# Designing a nanobody against a DUF4031 domain-containing protein

Target, a DUF4031 domain-containing protein: MTVYIDPPTWPGHGRMWSHLVSDVSFEELHAFAARIGCPPRAFERDHYDVPEAHYADAVRAGAKEVGSKEIVRRITAAGLRRPKGRPAPSLPASTAPSASV

Starting nanobody, with residues numbered sequentially along the chain shown: QVQLQESGGGLVQAGDSLRLSCTTSGSTSGISFVGWFRQAPGEEREFGASIDDDDYTIYADSVKGRFTISRDNAKNTVYLQMNSLKAEDTAVYYCAALILGRRSGPLDYDYWGQGTQVTVSS

Backbone model:
Amino acid sequence: MTVYIDPPTWPGHGRMWSHLVSDVSFEELHAFAARIGCPPRAFERDHYDVPEAHYADAVRAGAKEVGSKEIVRRITAAGLRRPKGRPAPSLPASTAPSASV
Amino acid sequence: QVQLQESGGGLVQAGDSLRLSCTTSGSTSGISFVGWFRQAPGEEREFGASIDDDDYTIYADSVKGRFTISRDNAKNTVYLQMNSLKAEDTAVYYCAALILGRRSGPLDYDYWGQGTQVTVSS
């Protein structure tokens, strides 16, 4: 088993989300995501965003349930981690407290 | 809200050792991972090593066995001990911090230092 998912505890867009990763390859991850109906647009550099409604489908298809820290450990150890790097400068919205992030 | 400062870079000869330090300050509670990345001229930034808040360590294959990451929580400092240095280790080394959450992306390194140069001559 080389595909992992964390619990759907991450809020966004009025839903709760999980992260789906592979510790083998992006090819494996894309094939797995296609089997469970994840759209290609849900892919974000090194993982798929999976809404809560589809969490059980991912587990039934064979994804191993792990915590979010383990997700980071697995993709880092596999050399599949694609961090953002330094954020691009934001548009001039001077009230943002963390513009350098 | 989190600041990272690298130190300890310099010019060394192949086979030498060097110890880098990454000191964190500001709102440091909640840091889940501290990682070292490196970037050689004309190349993409590359993962080197990380340590998480449970002291679990991860190394890239290219440095495994030569580099050791460690942490001293009393000093808010993460160290990278680099042994048996090679010319291909020449790069700017960056430390970065990951806080699990949704602020910039729940799994992203959001905080980066300015980098320290390591140059290994043959």

Everything reported here, structures and outcomes alike, comes from a model's prediction and not from an experiment.

## 1. F33->W

Q: In the starting nanobody, the first incumbent, F33 sits in CDR1 and packs against K69, V72 and R73 on a target helix. What happens when the substitution F33->W puts a larger aromatic ring there?

A: The candidate is far inferior by the score, so F33 stays. The model finds no placement of W33 that it trusts, which leaves no new contacts to read. A likely reason is size: tryptophan may be too bulky for the space phenylalanine fills.

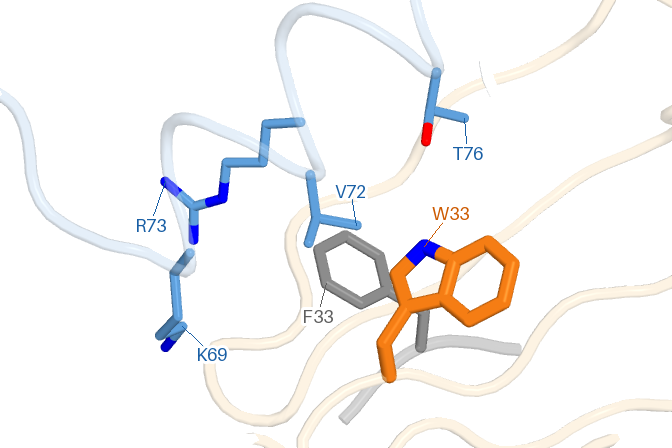
F33->W in close-up, with the old side chain gray, the new one orange and target residues K69, V72, R73 and T76 blue. Throughout, dashed lines are the polar contacts of just the one model drawn; the discussion ignores those that don't recur across predictions.

## 2. L98->F

Q: L98, in the binder's CDR3, packs on V72 of the target, one nonpolar side chain against another. Does the substitution L98->F, which keeps the position nonpolar but adds an aromatic ring, help or hurt?

A: It is predicted to diminish binding severely, and the incumbent keeps L98. Again the model gives no reliable position for the new side chain. The ring is probably too large for this spot beside V72.

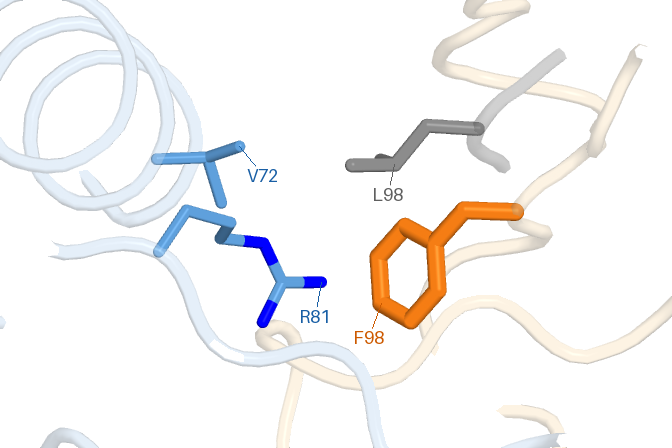
L98->F in close-up, with target residues V72 and R81.

## 3. P106->S

Q: P106, also in CDR3, packs on the target's W10 and H19. The substitution P106->S trades a rigid, nonpolar ring for a small polar side chain. Is that contact worth keeping?

A: The candidate is predicted to bind more tightly than the incumbent and replaces it, so S106 is carried forward. S106 itself makes only slight contact with W10. Around it, the binder's L100 and L107 now pack on W10, and the binder's R45 packs on the target's R86. Perhaps losing the rigid proline lets the loop settle better, with the two leucines covering the tryptophan.

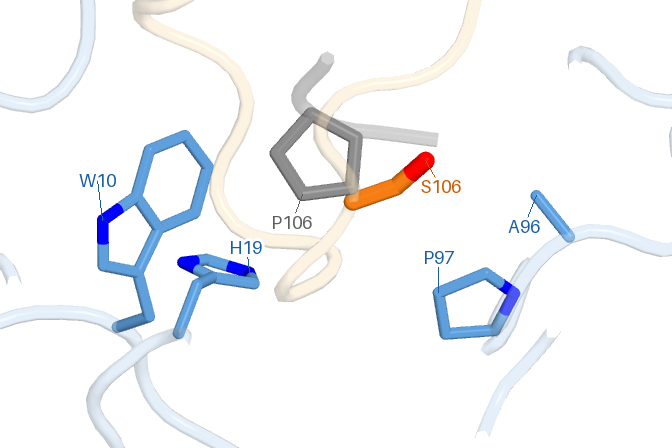
P106->S in close-up, with target residues W10, H19, A96 and P97.

## 4. F33->Y

Q: Back in CDR1, F33 still packs on the target's K69, V72 and R73. The substitution F33->Y keeps the aromatic ring and adds a hydroxyl group. Could that extra polar group earn its place?

A: By the score this candidate is far inferior, and F33 remains. Y33 does gain hydrogen bonds to the target backbone at K69 and R73, and it still packs on K69 and V72. However, the binder's D54 loses its salt bridge with R73. The added polar group seems to cost more than its new bonds return.

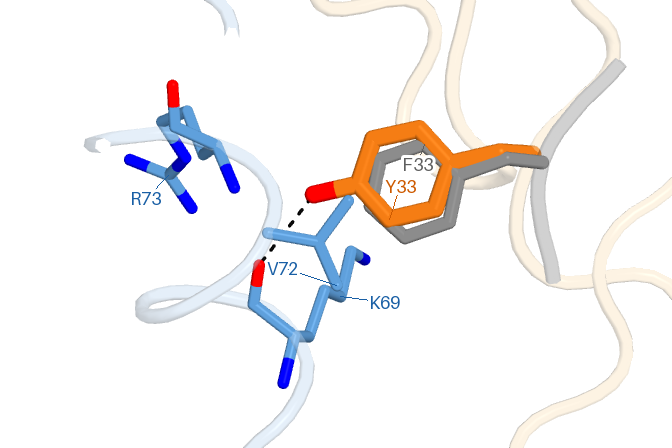
F33->Y in close-up, with target residues K69, V72 and R73.

## 5. F33->L

Q: The same phenylalanine, with the same three target contacts, now gives way to a smaller, aliphatic residue through the substitution F33->L. Does the position need an aromatic ring at all?

A: The candidate comes out level with the incumbent, which is retained. L33 packs on V72 alone. Elsewhere the binder's D52 packs on K69, D108 hydrogen-bonds to the backbone of K84 and Y109 packs on P83, while the binder's R45 no longer packs on the target's R86. Leucine is still nonpolar, which may be why the smaller side chain is tolerated.

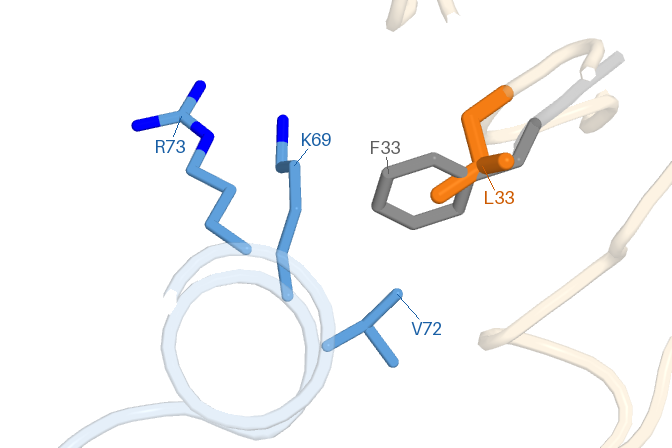
F33->L in close-up, with target residues K69, V72 and R73.

## 6. R102->S

Q: R102 lies in CDR3 and only grazes the target's W10. The substitution R102->S removes a long, positively charged side chain. How much was it contributing?

A: Very little, it appears: the predicted binding is essentially unchanged, and the incumbent keeps R102. S102 has no lasting contact with the target. Since the arginine had hardly any contact to lose, a neutral result is unsurprising.

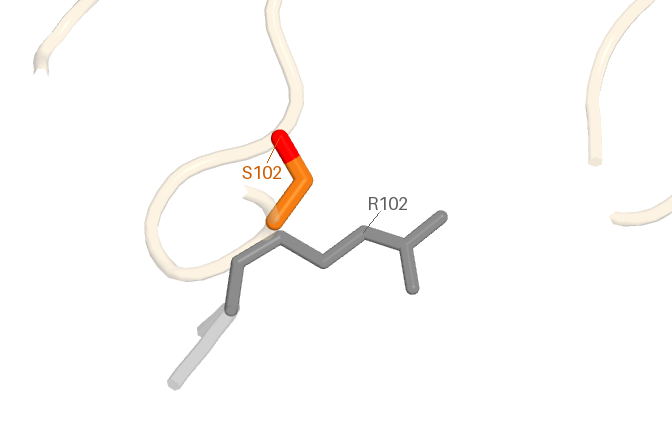
R102->S in close-up, with no target residue close enough to be drawn.

## 7. D54->Y

Q: D54, in CDR2, forms salt bridges with two positively charged target residues, K69 and R73. The substitution D54->Y swaps its negative charge for a large aromatic side chain. Can the ring make up for the charge?

A: It does not appear to. The candidate is predicted to bind much more weakly, and D54 stays. The model offers no trustworthy pose for Y54, so its contacts can't be described. The likely problem is the lost negative charge opposite a lysine and an arginine.

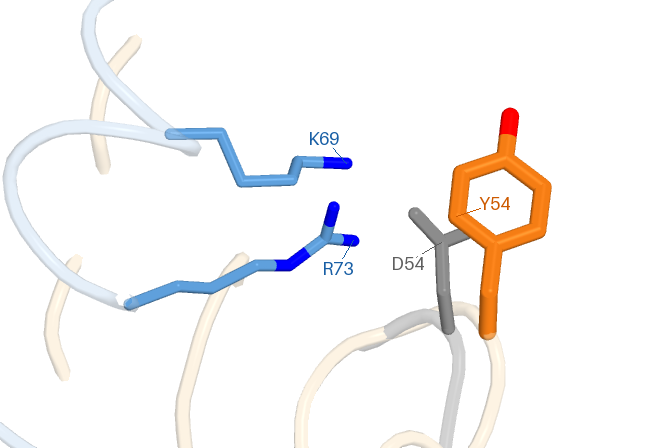
D54->Y in close-up, with target residues K69 and R73.

## 8. S106->G

Q: S106, carried forward in CDR3, has only a light contact with the target's W10. The substitution S106->G removes the side chain altogether. Does the serine matter?

A: The two designs are about equal by the score, and S106 stays in the incumbent. G106 sits lightly against W10 and H19. This suggests that the serine's hydroxyl group does little for binding.

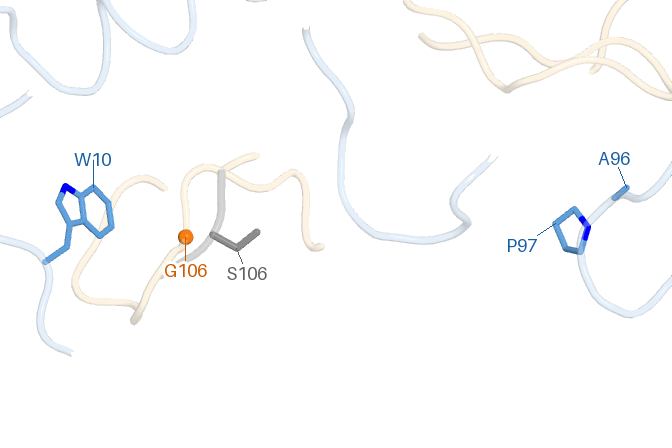
S106->G in close-up, with target residues W10, A96 and P97.

## 9. F33->N

Q: F33 packs on the target's K69, V72 and R73. After three other replacements, the substitution F33->N tests a small, polar side chain here. What should we expect?

A: This candidate is inferior by the score, and the incumbent holds on to F33. N33 has only a faint contact with V72. The binder's Q114 starts to pack on A88, while its R45 stops packing on the target's R86. A polar amide is probably a poor substitute for a nonpolar side chain next to V72.

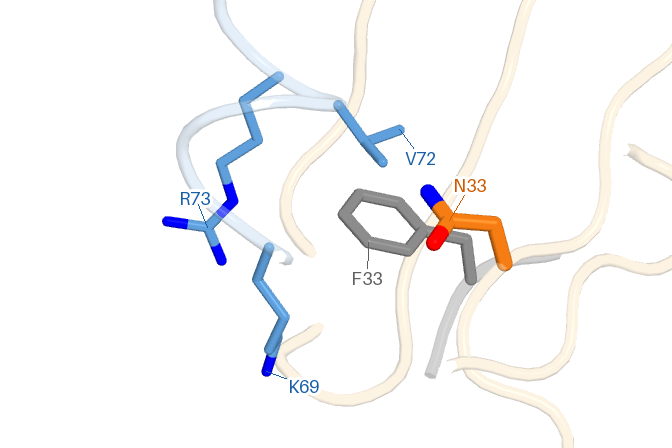
F33->N in close-up, with target residues K69, V72 and R73.

## 10. D52->R

Q: D52, in CDR2, forms a salt bridge with R73 of the target. The substitution D52->R reverses the charge at that position. How does the interface respond?

A: Binding is predicted to diminish greatly, so D52 is kept. No confident arrangement emerges for R52. Charge is the plausible cause, since a positive side chain would now face a target surface that already carries K69 and R73.

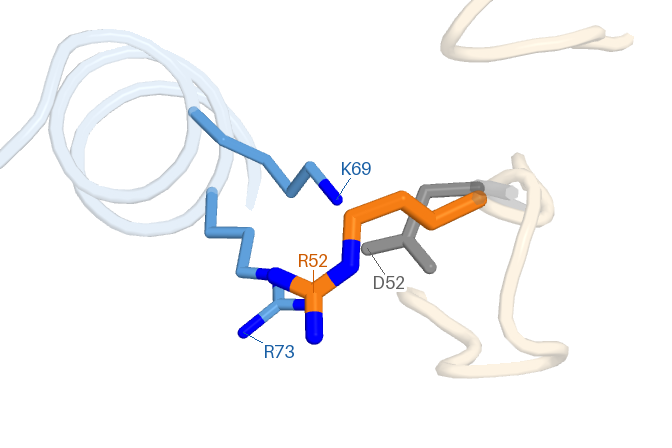
D52->R in close-up, with the variant laid onto the earlier design's pose and target residues K69 and R73 drawn.

## 11. D52->W

Q: At the same CDR2 position, with the same salt bridge to the target's R73 at stake, the substitution D52->W brings in a large, uncharged aromatic. Is avoiding a positive charge enough?

A: Apparently not, as this candidate is also far inferior by the score and the incumbent is unchanged. The model can't place W52 with confidence. Like the arginine before it, tryptophan lacks the negative charge that can pair with R73.

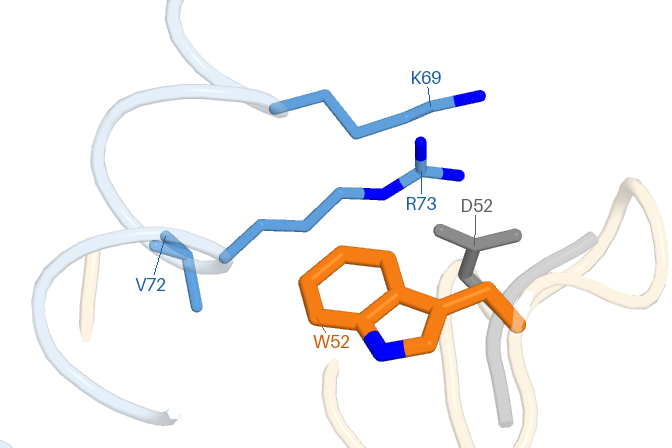
D52->W in close-up, with target residues K69, V72 and R73.

## 12. S106->N

Q: S106 in CDR3 still makes only a light contact with W10. The substitution S106->N gives it a somewhat longer polar side chain. Can that reach something useful on the target?

A: There is no real difference in predicted binding, and the incumbent keeps S106. N106 brushes W10, H19 and K84, but none of these contacts is substantial. The binder's R45 also loses its packing on the target's R86. Weak contacts of this kind probably add little.

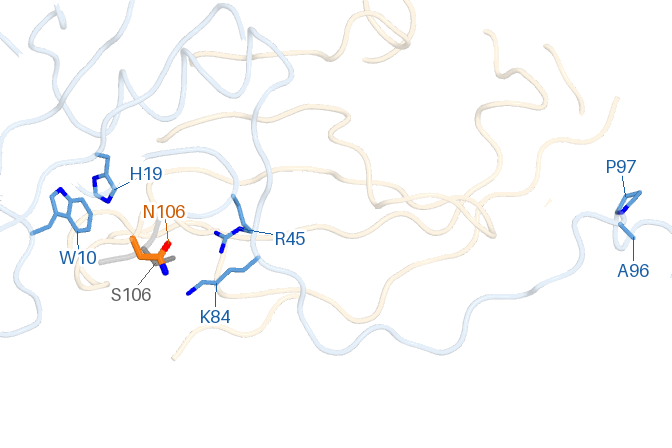
S106->N in close-up, with target residues W10, H19, R45, K84, A96 and P97.

## 13. I58->Y

Q: I58, in CDR2, packs on R73, T76 and A77 along the target helix. The substitution I58->Y replaces a compact aliphatic side chain with a larger aromatic one that carries a hydroxyl. Does the helix accept it?

A: The candidate is predicted to bind far more weakly, and I58 remains. Y58 has no pose the model can vouch for. Its extra bulk is a reasonable suspect, although the added hydroxyl can't be ruled out.

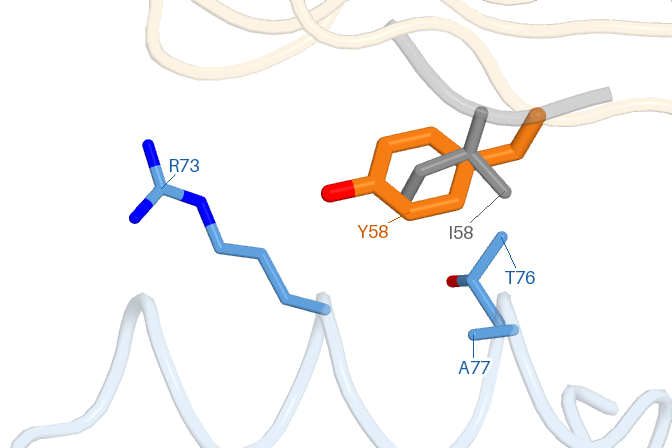
I58->Y in close-up, with target residues R73, T76 and A77.

## 14. D108->M

Q: D108, in CDR3, forms a salt bridge with the target's R45 and packs on its K84. The substitution D108->M keeps a side chain that can pack but removes the charge. Which of the two matters more?

A: Charge seems to matter more: the candidate is far inferior by the score, and D108 stays. M108 still packs on K84, but the salt bridge with the target's R45 is gone. The binder's own R45 also stops packing on the target's R86. An uncharged side chain can't replace the aspartate's attraction to basic residues.

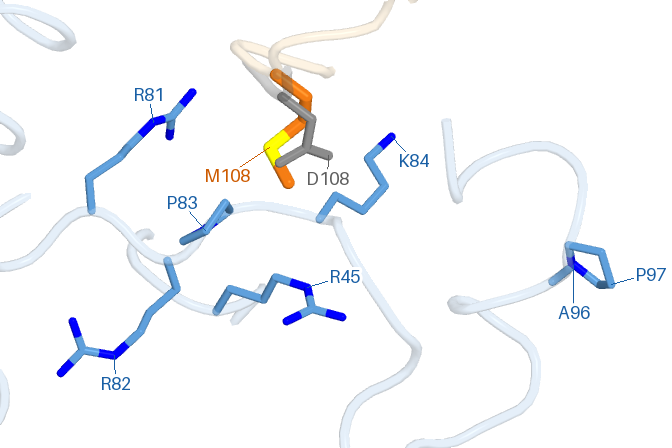
D108->M in close-up, with target residues R45, R81, R82, P83, K84, A96 and P97.

## 15. L98->I

Q: L98 in CDR3 packs on V72 of the target. The substitution L98->I leaves size and polarity nearly the same and changes only where the side chain branches. Can so small a change register?

A: It can. The candidate is superior by the score and becomes the incumbent, now carrying I98 alongside S106. I98 packs on V72 just as L98 did. Elsewhere D108 gains a hydrogen bond to the backbone of K84, while the binder's R45 loses its packing on the target's R86. Isoleucine's shape may suit V72 slightly better, but the contacts don't settle the matter.

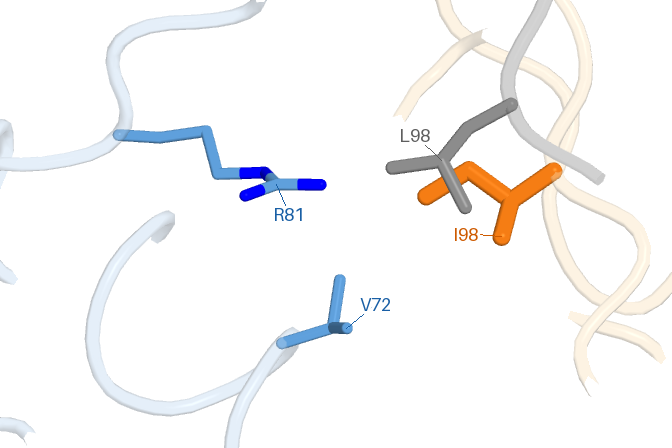
L98->I in close-up, with target residues V72 and R81.

## 16. I98->F

Q: The newly adopted I98 packs on the target's V72. The substitution I98->F brings phenylalanine to this position again, now in the updated design. Does the new background change the result?

A: No, binding is again predicted to diminish sharply, and I98 stays. F98 touches V72 and R81 only lightly. The binder's Y109 begins to pack on R81, but D108 loses its salt bridge with that same arginine. As before, the aromatic ring is probably too large here.

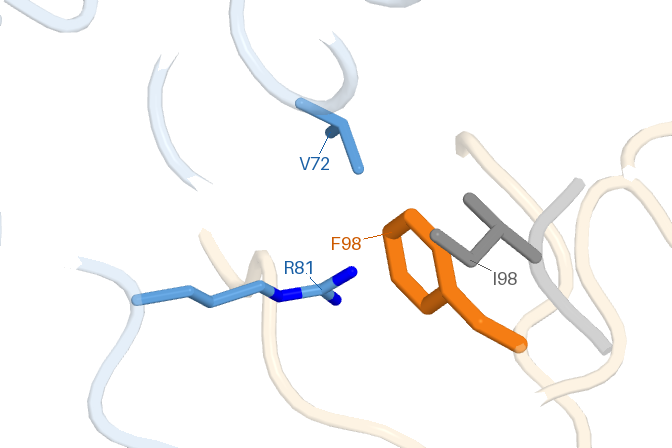
I98->F in close-up, with target residues V72 and R81.

## 17. S106->W

Q: S106 now lies lightly against the target's W10, H19 and K84. The substitution S106->W offers a large aromatic side chain to the same region. Do more contacts mean a better binder?

A: Not in this case: the candidate is predicted to bind much more weakly, and S106 is kept. W106 packs on W10, H19, H47 and I71, and D108 gains a salt bridge with K84. Yet the whole pose shifts, and the binder loses I98's packing on V72 and L100's packing on S68 and K69. The tryptophan's bulk probably pushes the loop out of its better position.

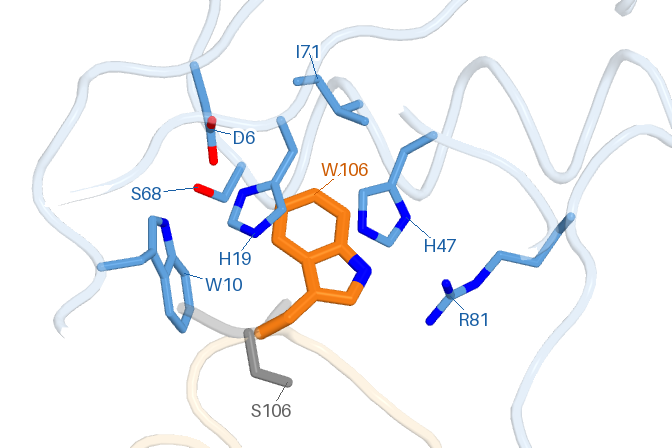
S106->W in close-up, with target residues D6, W10, H19, H47, S68, I71 and R81.

## The best design

Q: Which design leads at the end?

A: The leader is the starting nanobody with P106->S plus L98->I, and it is predicted to bind far more tightly than the start.

Final nanobody: QVQLQESGGGLVQAGDSLRLSCTTSGSTSGISFVGWFRQAPGEEREFGASIDDDDYTIYADSVKGRFTISRDNAKNTVYLQMNSLKAEDTAVYYCAAIILGRRSGSLDYDYWGQGTQVTVSS

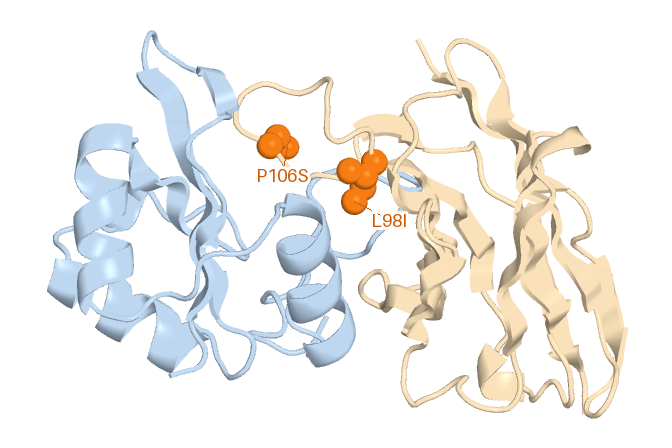
The whole final complex, with the target pale blue, the binder pale orange and the side chains that differ from the start shown as orange spheres.

## What this target wants from a binder

Q: Which positions carry the interface, and what does each need?

A: The predictions favor negative charge facing the target's basic residues. D52 and D54 meet K69 and R73, while D108 meets R45 and R81; every replacement tried at these three positions scores far worse. D53 also pairs with K69, but it was never varied.

Beside V72, the predictions favor nonpolar side chains of limited size. Position 33 accepts phenylalanine or leucine, but not tryptophan, tyrosine or asparagine. Position 98 does best with isoleucine, then leucine, and phenylalanine fails there twice. I58 belongs to the same helix-facing surface, though tyrosine is its only tested replacement.

Near W10, position 106 favors a small residue. Serine, glycine and asparagine are about equal, proline is worse than serine and tryptophan is much worse. L100 and L107 cover W10 in the final model, but neither was tested.

Q: What is best avoided?

A: The predictions argue against removing the acids, placing bulky aromatics at the tested contact positions, and judging a substitution by its own contacts alone. Y33 and W106 both gain contacts and still score far worse.